# A minibinder against a YhcH/YjgK/YiaL family protein, one side chain at a time

The target, a YhcH/YjgK/YiaL family protein: MIIGNIEHLDRIPYLPQKLKNAIEYVRDNVNANTPLGRYEIDENIFFMVSDNSTRLATDANPEYHRRYIDIQIVLNGAEGMAFSALPAHTEVIEDRLIQDDIAFVKTPSEETMFIAHANDFVIFYPGELHKPLCAINQQLAKIRKVVVKVDINCL

The starting design, a 64-residue minibinder: QTQKEYIEEKLAELKRIAKEKGPEAAENAYEVALFYYRGAPGYSKANREAFKRRFKEMMKELAQ

In silico complex, binder last:
Amino acid sequence: MIIGNIEHLDRIPYLPQKLKNAIEYVRDNVNANTPLGRYEIDENIFFMVSDNSTRLATDANPEYHRRYIDIQIVLNGAEGMAFSALPAHTEVIEDRLIQDDIAFVKTPSEETMFIAHANDFVIFYPGELHKPLCAINQQLAKIRKVVVKVDINCL
Amino acid sequence: QTQKEYIEEKLAELKRIAKEKGPEAAENAYEVALFYYRGAPGYSKANREAFKRRFKEMMKELAQ
């Protein structure tokens, strides 16, 4: 799990080059006027440009992946991203890892919140528990964001 | 938000996009809406196909 800002990548030592290149691509090519859609960087890396509504953190379950790394970048607005530093250890609500590369568990007691503003990002590796699209101070909002998917096998 | 509520919200949004920005923009936004639907609890292939069918029908009606 790596928290950063797309304009300050040189402040992150040992950032894997493929992850750095993907973030730089988004920084240099995606803005408020970029159409919503799916975009390919290469055969192992794609990203989604989306507008999303936030939901109350209490209405959501945290998730994790097995194959793809998530690079979650806020372009406009602010997003609560809840996570835990522990591996997933609570009751499994739904396991679709084989079918859809996603599983959901009950919110752990050690959950913490990062408030991501425009140009902030979080990198979630496979197995890292996260709950994106959380409302800030219980205020629902619409945000624009990019989710980059990087196949862990290509690092 | 339930899967039904999500689908209804997205169909309304996609209709506005199709009217304001054209059918290609709506198709691209639809692909994103499916990505987030698949990343939600309670995803079912049957509901995905119903969402697809309703989107296609909406786009056909708008083209008339």

The site is built mostly from the target's strands. Binder helix 1 runs past target Asp51, Ser53 and Lys142. Helix 2 lies across target Leu36 to Arg38 and a surface formed by Phe46, Met48, Ser50, Asn52 and Lys149. The end of that helix and the following loop meet target Glu94, Arg96, Asp100 and Phe104.

All structures here are computed, as is every judgment of whether a mutation strengthens, weakens or preserves binding; nothing is measured. Each variant is made from the best design so far, called the reference, and compared with it.

## Helix 2, the loop and helix 1

Relative to the reference, initially the starting design, Y36R is predicted to make a far poorer binder. Binder Tyr36, on helix 2, hydrogen-bonds to target Ser50 and lies against Ser50 and Asn52. With arginine there, the binder cannot be placed reliably. A long, positive side chain may be unwelcome so near target Lys145.

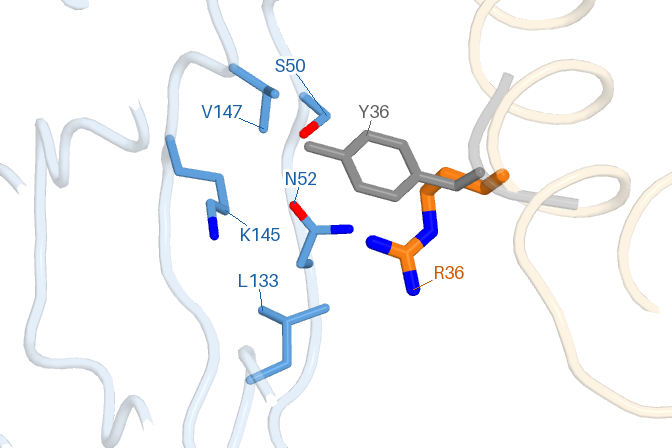
Y36R, with the old side chain in gray, the new one in orange, and target residues including Ser50, Asn52 and Lys145 in blue. These views use one predicted model apiece and draw its polar contacts as dashes; the text goes by what most predictions agree on, which may be fewer bonds.

Against the reference, A40D is predicted to leave binding much weaker. Binder Ala40, in the loop, makes a backbone hydrogen bond to target Arg96, whereas the variant has no dependable binding mode. Aspartate offers the same backbone, so its extra bulk or charge is the likely trouble, perhaps because target Glu63 is nearby.

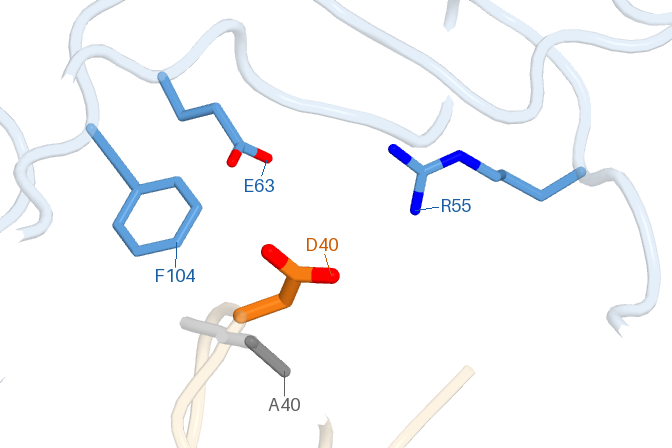
A40D laid onto the reference's pose, with target Arg55, Glu63 and Phe104.

Judged against the reference, the E13R variant's modelled hold is far looser. Binder Glu13, on helix 1, sits close to target Asp51, so reversing its charge looks attractive. Yet the arginine only grazes target Leu36 and Asp51. Farther off, binder Arg38 trades its salt bridge with target Asp100 for a bond to that residue's backbone, and binder Ala29 and Ala40 lose contacts, suggesting a shift in how the binder sits.

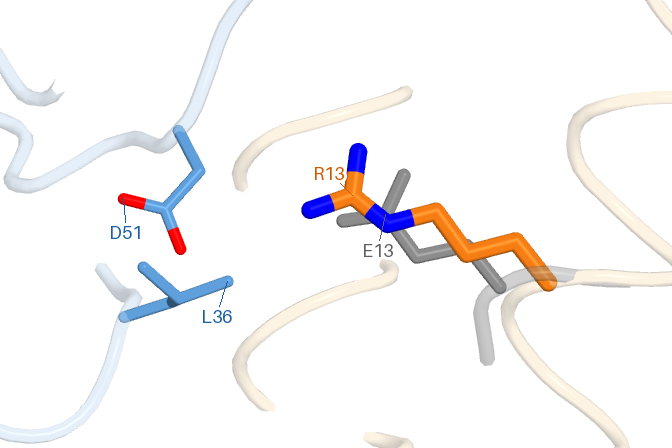
E13R beside target Leu36 and Asp51.

Y43F makes a much poorer binder than the reference in the prediction. Binder Tyr43, in the loop, rests against target Arg96, while phenylalanine hardly reaches Arg96 or Glu94. Binder Arg48 also ends up near the like charge of target Arg96. Only a hydroxyl has gone, so it may help position the ring, although it makes no evident hydrogen bond to the target.

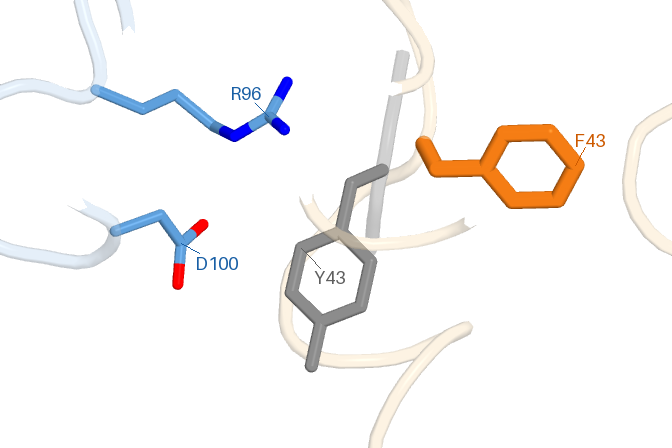
Y43F with target Arg96 and Asp100.

## Helix 2 over the strands, and helix 3

F35N is expected to leave the binder far weaker than the reference. Binder Phe35, on helix 2, nestles against target Phe46, Met48 and Lys149, and with asparagine no convincing complex emerges. A small polar amide presumably cannot cover a patch made of an aromatic ring, a methionine and a lysine's hydrocarbon stem.

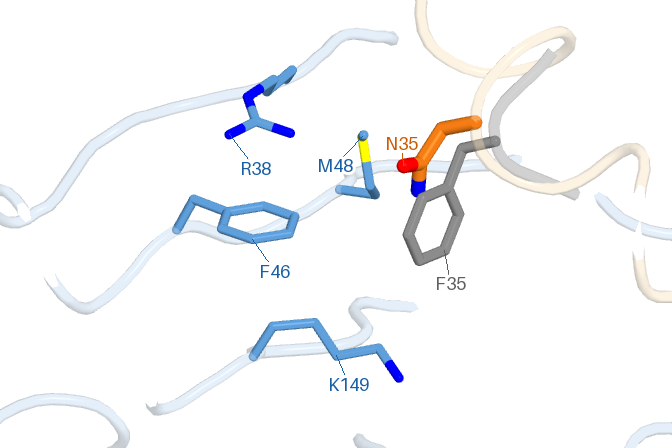
F35N laid onto the reference's pose, with target Arg38, Phe46, Met48 and Lys149.

The Y36D variant's predicted hold is neither appreciably firmer nor looser than that of the reference, which stays in place. Aspartate gives up the tyrosine's packing and its bond to target Ser50, but hydrogen-bonds to target Asn52. The ring therefore seems dispensable, and arginine's difficulty here more likely comes from its charge or shape.

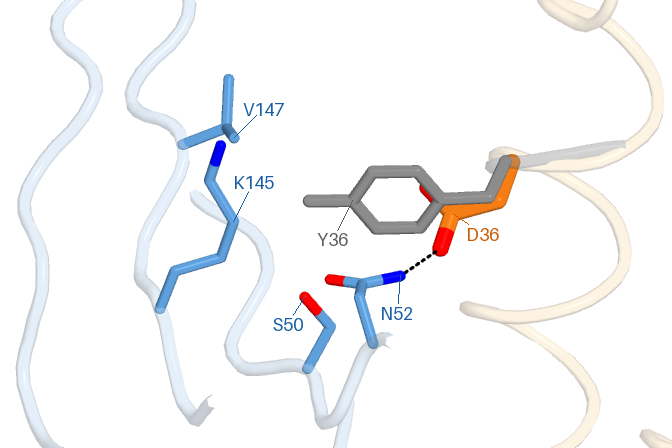
Y36D among target Ser50, Asn52, Lys145 and Val147.

Relative to the reference, R54K gives a poorer predicted binder. Position 54 is on binder helix 3, and neither arginine nor lysine keeps up any contact with the target. The contacts do not explain this result, though an effect on the binder's own fold is possible.

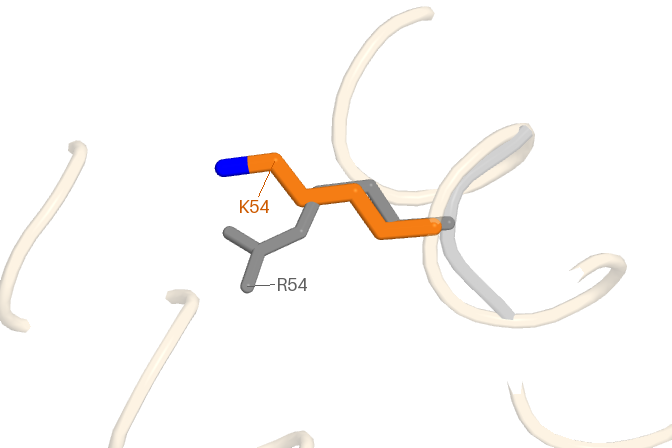
R54K, with no target residue close enough to be drawn.

R38Y is predicted to leave binding far below the reference. Binder Arg38, near the end of helix 2, lies against target Asp100 and forms a salt bridge with it, while its backbone bonds to target Arg96. Tyrosine keeps only the backbone bond, and binder Glu31 also comes away from the target's own Arg38. The missing charge pair is the simplest explanation.

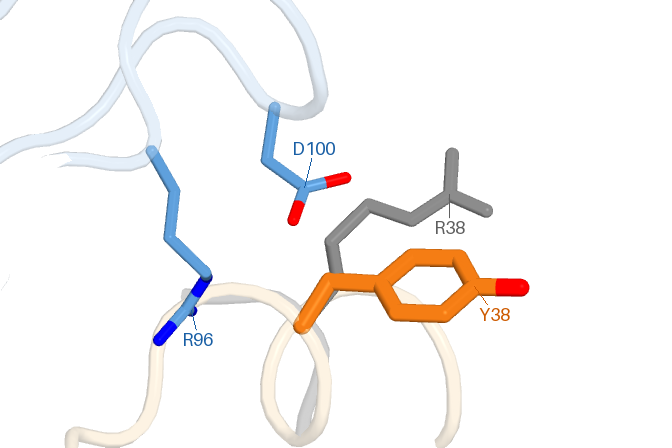
R38Y next to target Arg96 and Asp100.

The F35L variant's computed hold is much looser than the reference's. Leucine is still hydrophobic, yet the phenylalanine's fit against target Phe46, Met48 and Lys149 gives way to an uncertain placement of the whole binder. Hydrophobicity alone appears insufficient; the ring's reach and flat face probably matter.

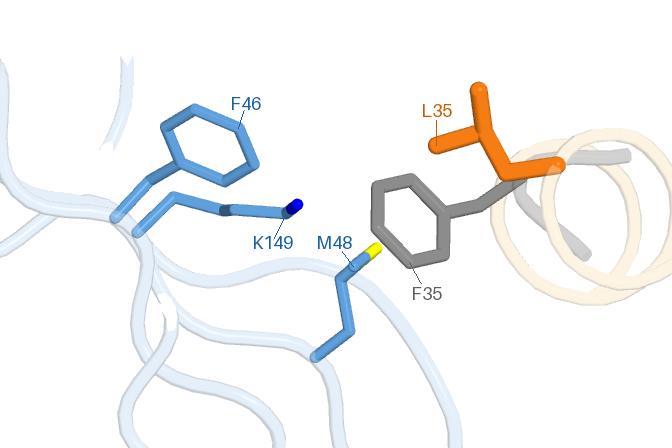
F35L with target Phe46, Met48 and Lys149.

Compared with the reference, F35Q makes a far poorer binder in the model. Glutamine is longer than asparagine, but again no reliable complex forms. Extra length in a polar chain does not seem to replace the ring's packing on the patch around target Met48.

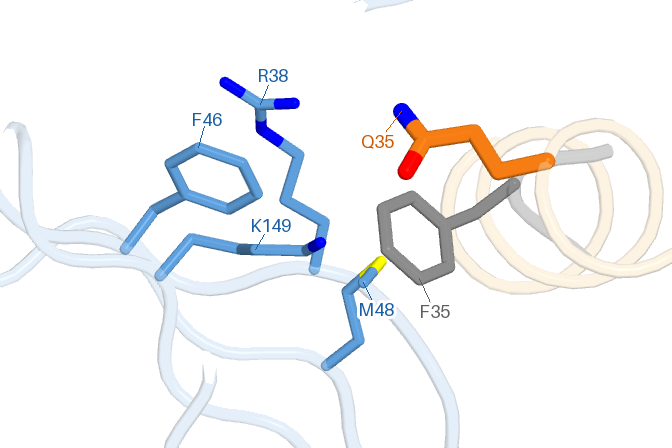
F35Q with target Arg38, Phe46, Met48 and Lys149.

## Along helix 1

Against the reference, K10R is predicted to weaken binding greatly. Binder Lys10 hydrogen-bonds to the backbone of target Asp51, whereas arginine finds no lasting partner. The salt bridge to target Asp100 also goes, as do the loop contacts of binder Ala40 and Pro41. Since charge is conserved, the broader guanidinium group probably fits badly where the lysine's amine sits.

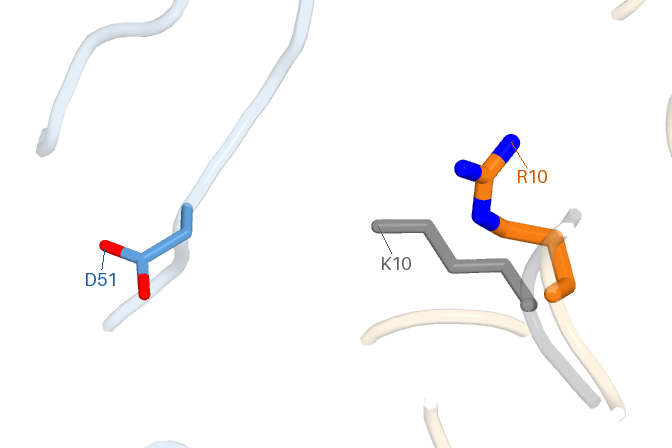
K10R beside target Asp51.

The K21L variant's predicted hold is firmer, and it becomes the reference. Binder Lys21 has no persistent target contact, and leucine only brushes target Pro35. Around it, however, binder Glu13 and Ile17 settle onto target Leu36, and binder Asn28 onto target Gly37. In exchange, binder Glu31 leaves target Arg38, and target Ser50 loses its packing with binder Val32 and its hydrogen bond with Tyr36. A nonpolar residue may let this end of the binder lie closer to the target's Pro35–Leu36 loop.

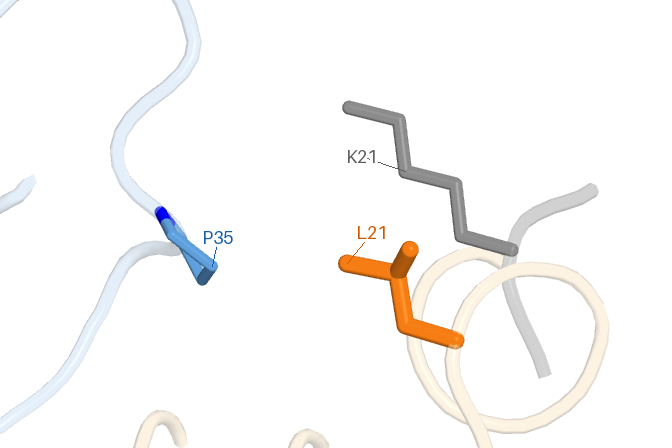
K21L near target Pro35.

Relative to this new reference, L21F makes a poorer predicted binder. Phenylalanine loses the leucine's light touch on target Pro35, and binder Asn28 loses both its contact with target Gly37 and a hydrogen bond to the backbone of target Arg38. The larger ring may prevent the close approach that leucine allows, and Leu21 is kept.

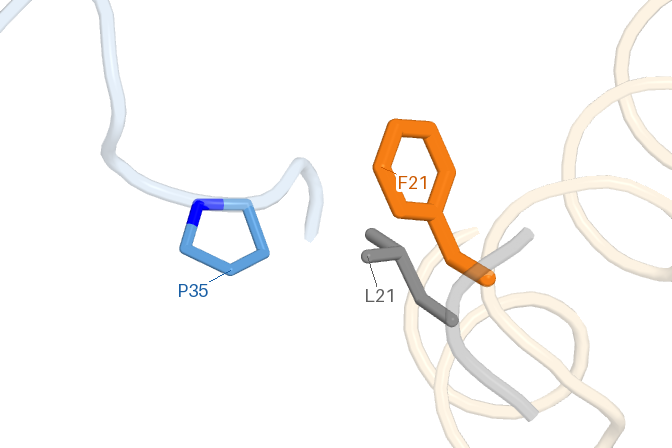
L21F near target Pro35.

## Helix 2 and the neighbouring face of helix 1

F35K is expected to leave the binder much weaker than the reference. Binder Phe35 here sits against target Met48 and Lys149, and the lysine variant cannot be docked with any certainty. It removes the ring and would put a positive charge beside target Lys149, although the neutral replacements suggest that losing the ring is enough.

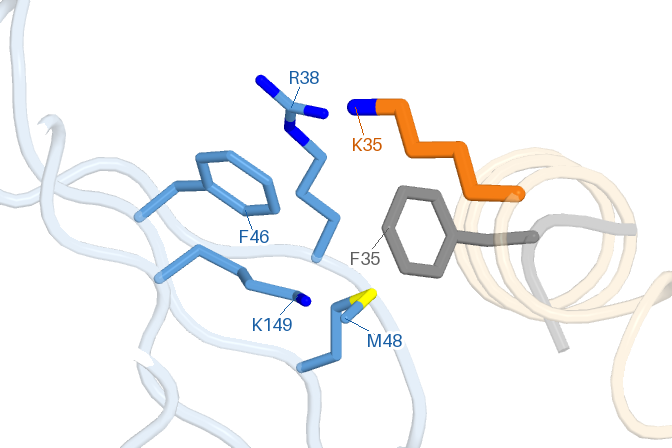
F35K laid onto the reference's pose, with target Arg38, Phe46, Met48 and Lys149.

Judged against the reference, the Y30L variant's modelled hold is firmer, so the reference now carries K21L+Y30L. Neither tyrosine nor leucine at this helix 2 position makes sustained contact with the target. The new interaction is elsewhere, a salt bridge from binder Glu9 to target Lys142. Leucine might adjust how the binder's helices pack together, but the contacts reveal no direct link.

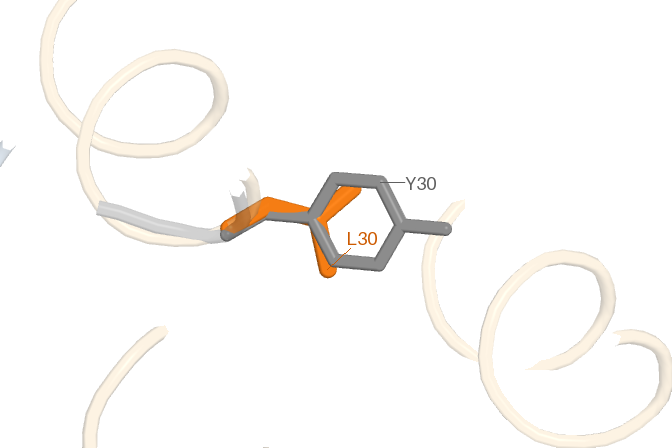
Y30L, with no target residue near enough to be drawn.

I17V makes a roughly equivalent binder in the prediction, and the reference keeps isoleucine. Binder Ile17, on helix 1, leans on target Leu36, which the shorter valine scarcely reaches. Meanwhile binder Phe35 regains target Phe46. Either the two changes offset each other or this particular contact with Leu36 contributes little.

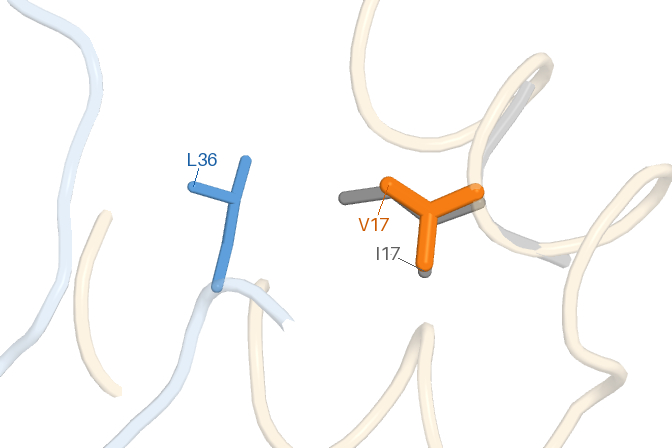
I17V beside target Leu36.

Against the reference, G39R is predicted to leave a far poorer binder. Binder Gly39, at the end of helix 2, just skims target Glu63, Arg96, Ile102 and Phe104. Arginine adds packing against target Asp100 and Ile102 and a bond to the Asp100 backbone, but approaches the positive charge of target Lys149. Binder Glu9 loses its salt bridge, and Leu21 and Asn28 lose their packing. Fitting a large side chain here seems to pry other parts of the interface away.

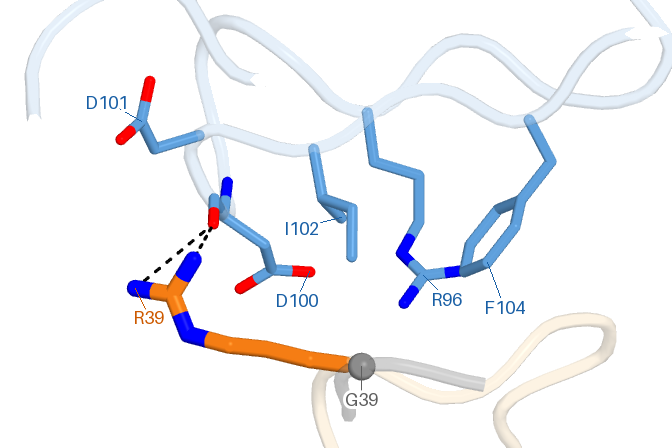
G39R with target Arg96, Asp100, Asp101, Ile102 and Phe104.

## The glutamates of helix 1

The E9K variant's computed hold is looser than the reference's. Binder Glu9 hydrogen-bonds to target Ser53 and pairs with target Lys142; lysine does neither and merely grazes Ser53. Binder Lys10 and Glu13 lose their contacts too. Helix 2 gains some packing through Val32 and Phe35, apparently too little to repay the losses along helix 1.

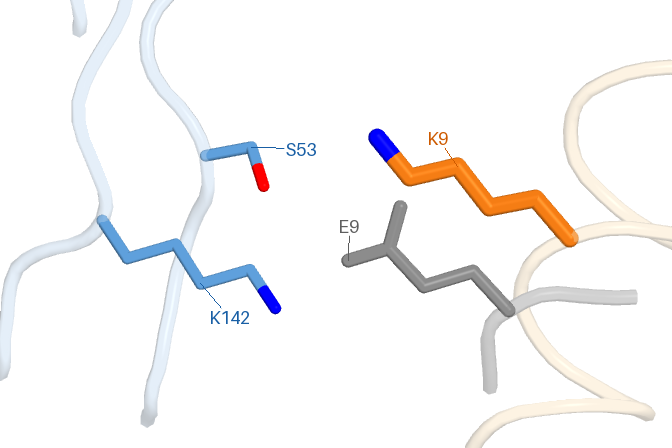
E9K with target Ser53 and Lys142.

Relative to the reference, E13Q makes a poorer predicted binder. Binder Glu13 rests on target Leu36, close to the like charge of target Asp51. Glutamine removes that charge but is only in glancing contact with either residue. Binder Glu9 also loses both its partners, and Ile17 comes off target Leu36. Together with E13R, this suggests that glutamate helps seat the binder despite the apparent repulsion.

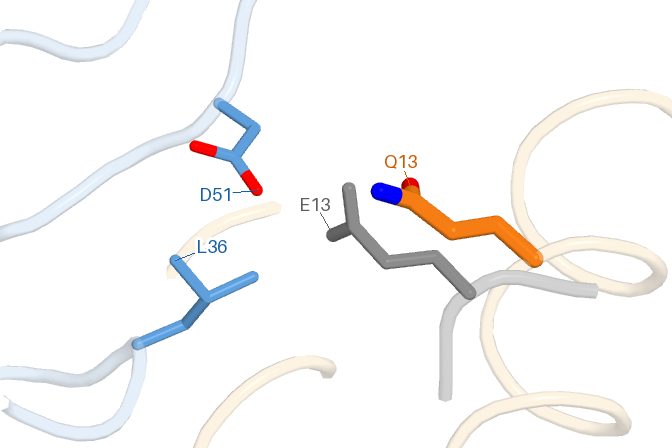
E13Q beside target Leu36 and Asp51.

## The interface as a whole

The best design is K21L+Y30L, which has a confidently modelled interface and is predicted to bind far better than the start.

Its sequence: QTQKEYIEEKLAELKRIAKELGPEAAENALEVALFYYRGAPGYSKANREAFKRRFKEMMKELAQ

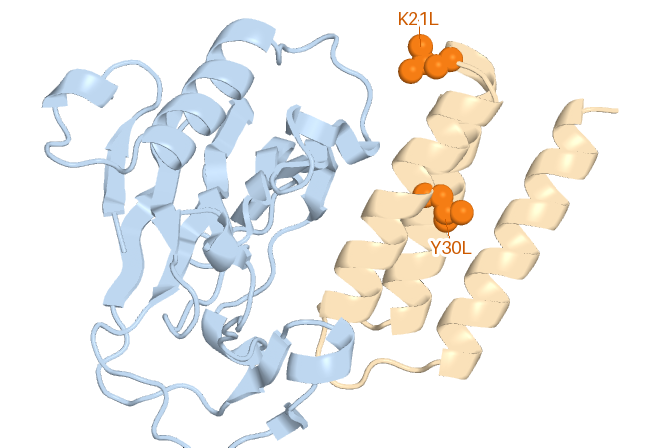
The final complex, with the target in pale blue, the binder in pale orange, and the K21L and Y30L side chains as orange spheres.

The predictions favor a phenylalanine at binder position 35, set against target Met48 and Lys149; none of the aliphatic, polar or basic replacements tried can stand in for it. Beyond it, they favor binder Arg38 paired with target Asp100, small residues at 39 and 40, and Tyr43, hydroxyl included, against target Arg96. Binder Pro41 on target Phe104 and the backbone bond from binder Gly42 to target Glu94 complete this region, though neither position is tested.

On helix 1, the preferred residues are Glu9 for target Ser53 and Lys142, Lys10 for the backbone of target Asp51, and Glu13 beside target Leu36. The target's Pro35–Leu36 loop appears to suit moderately sized aliphatic side chains, with leucine at binder position 21 and isoleucine or valine at 17. Binder position 36 accepts tyrosine or aspartate, each able to hydrogen-bond to the target's strand. Away from the contact surface, leucine is favored over tyrosine at 30 and arginine over lysine at 54.

The changes to avoid in the binder, by these predictions, are positive charge at 9, 13, 35, 36 or 39, aspartate at 40, and an aromatic ring at 21 or 38. Even mild-looking swaps such as K10R, E13Q and Y43F are disfavored, so at those positions the target appears to want the exact side chain.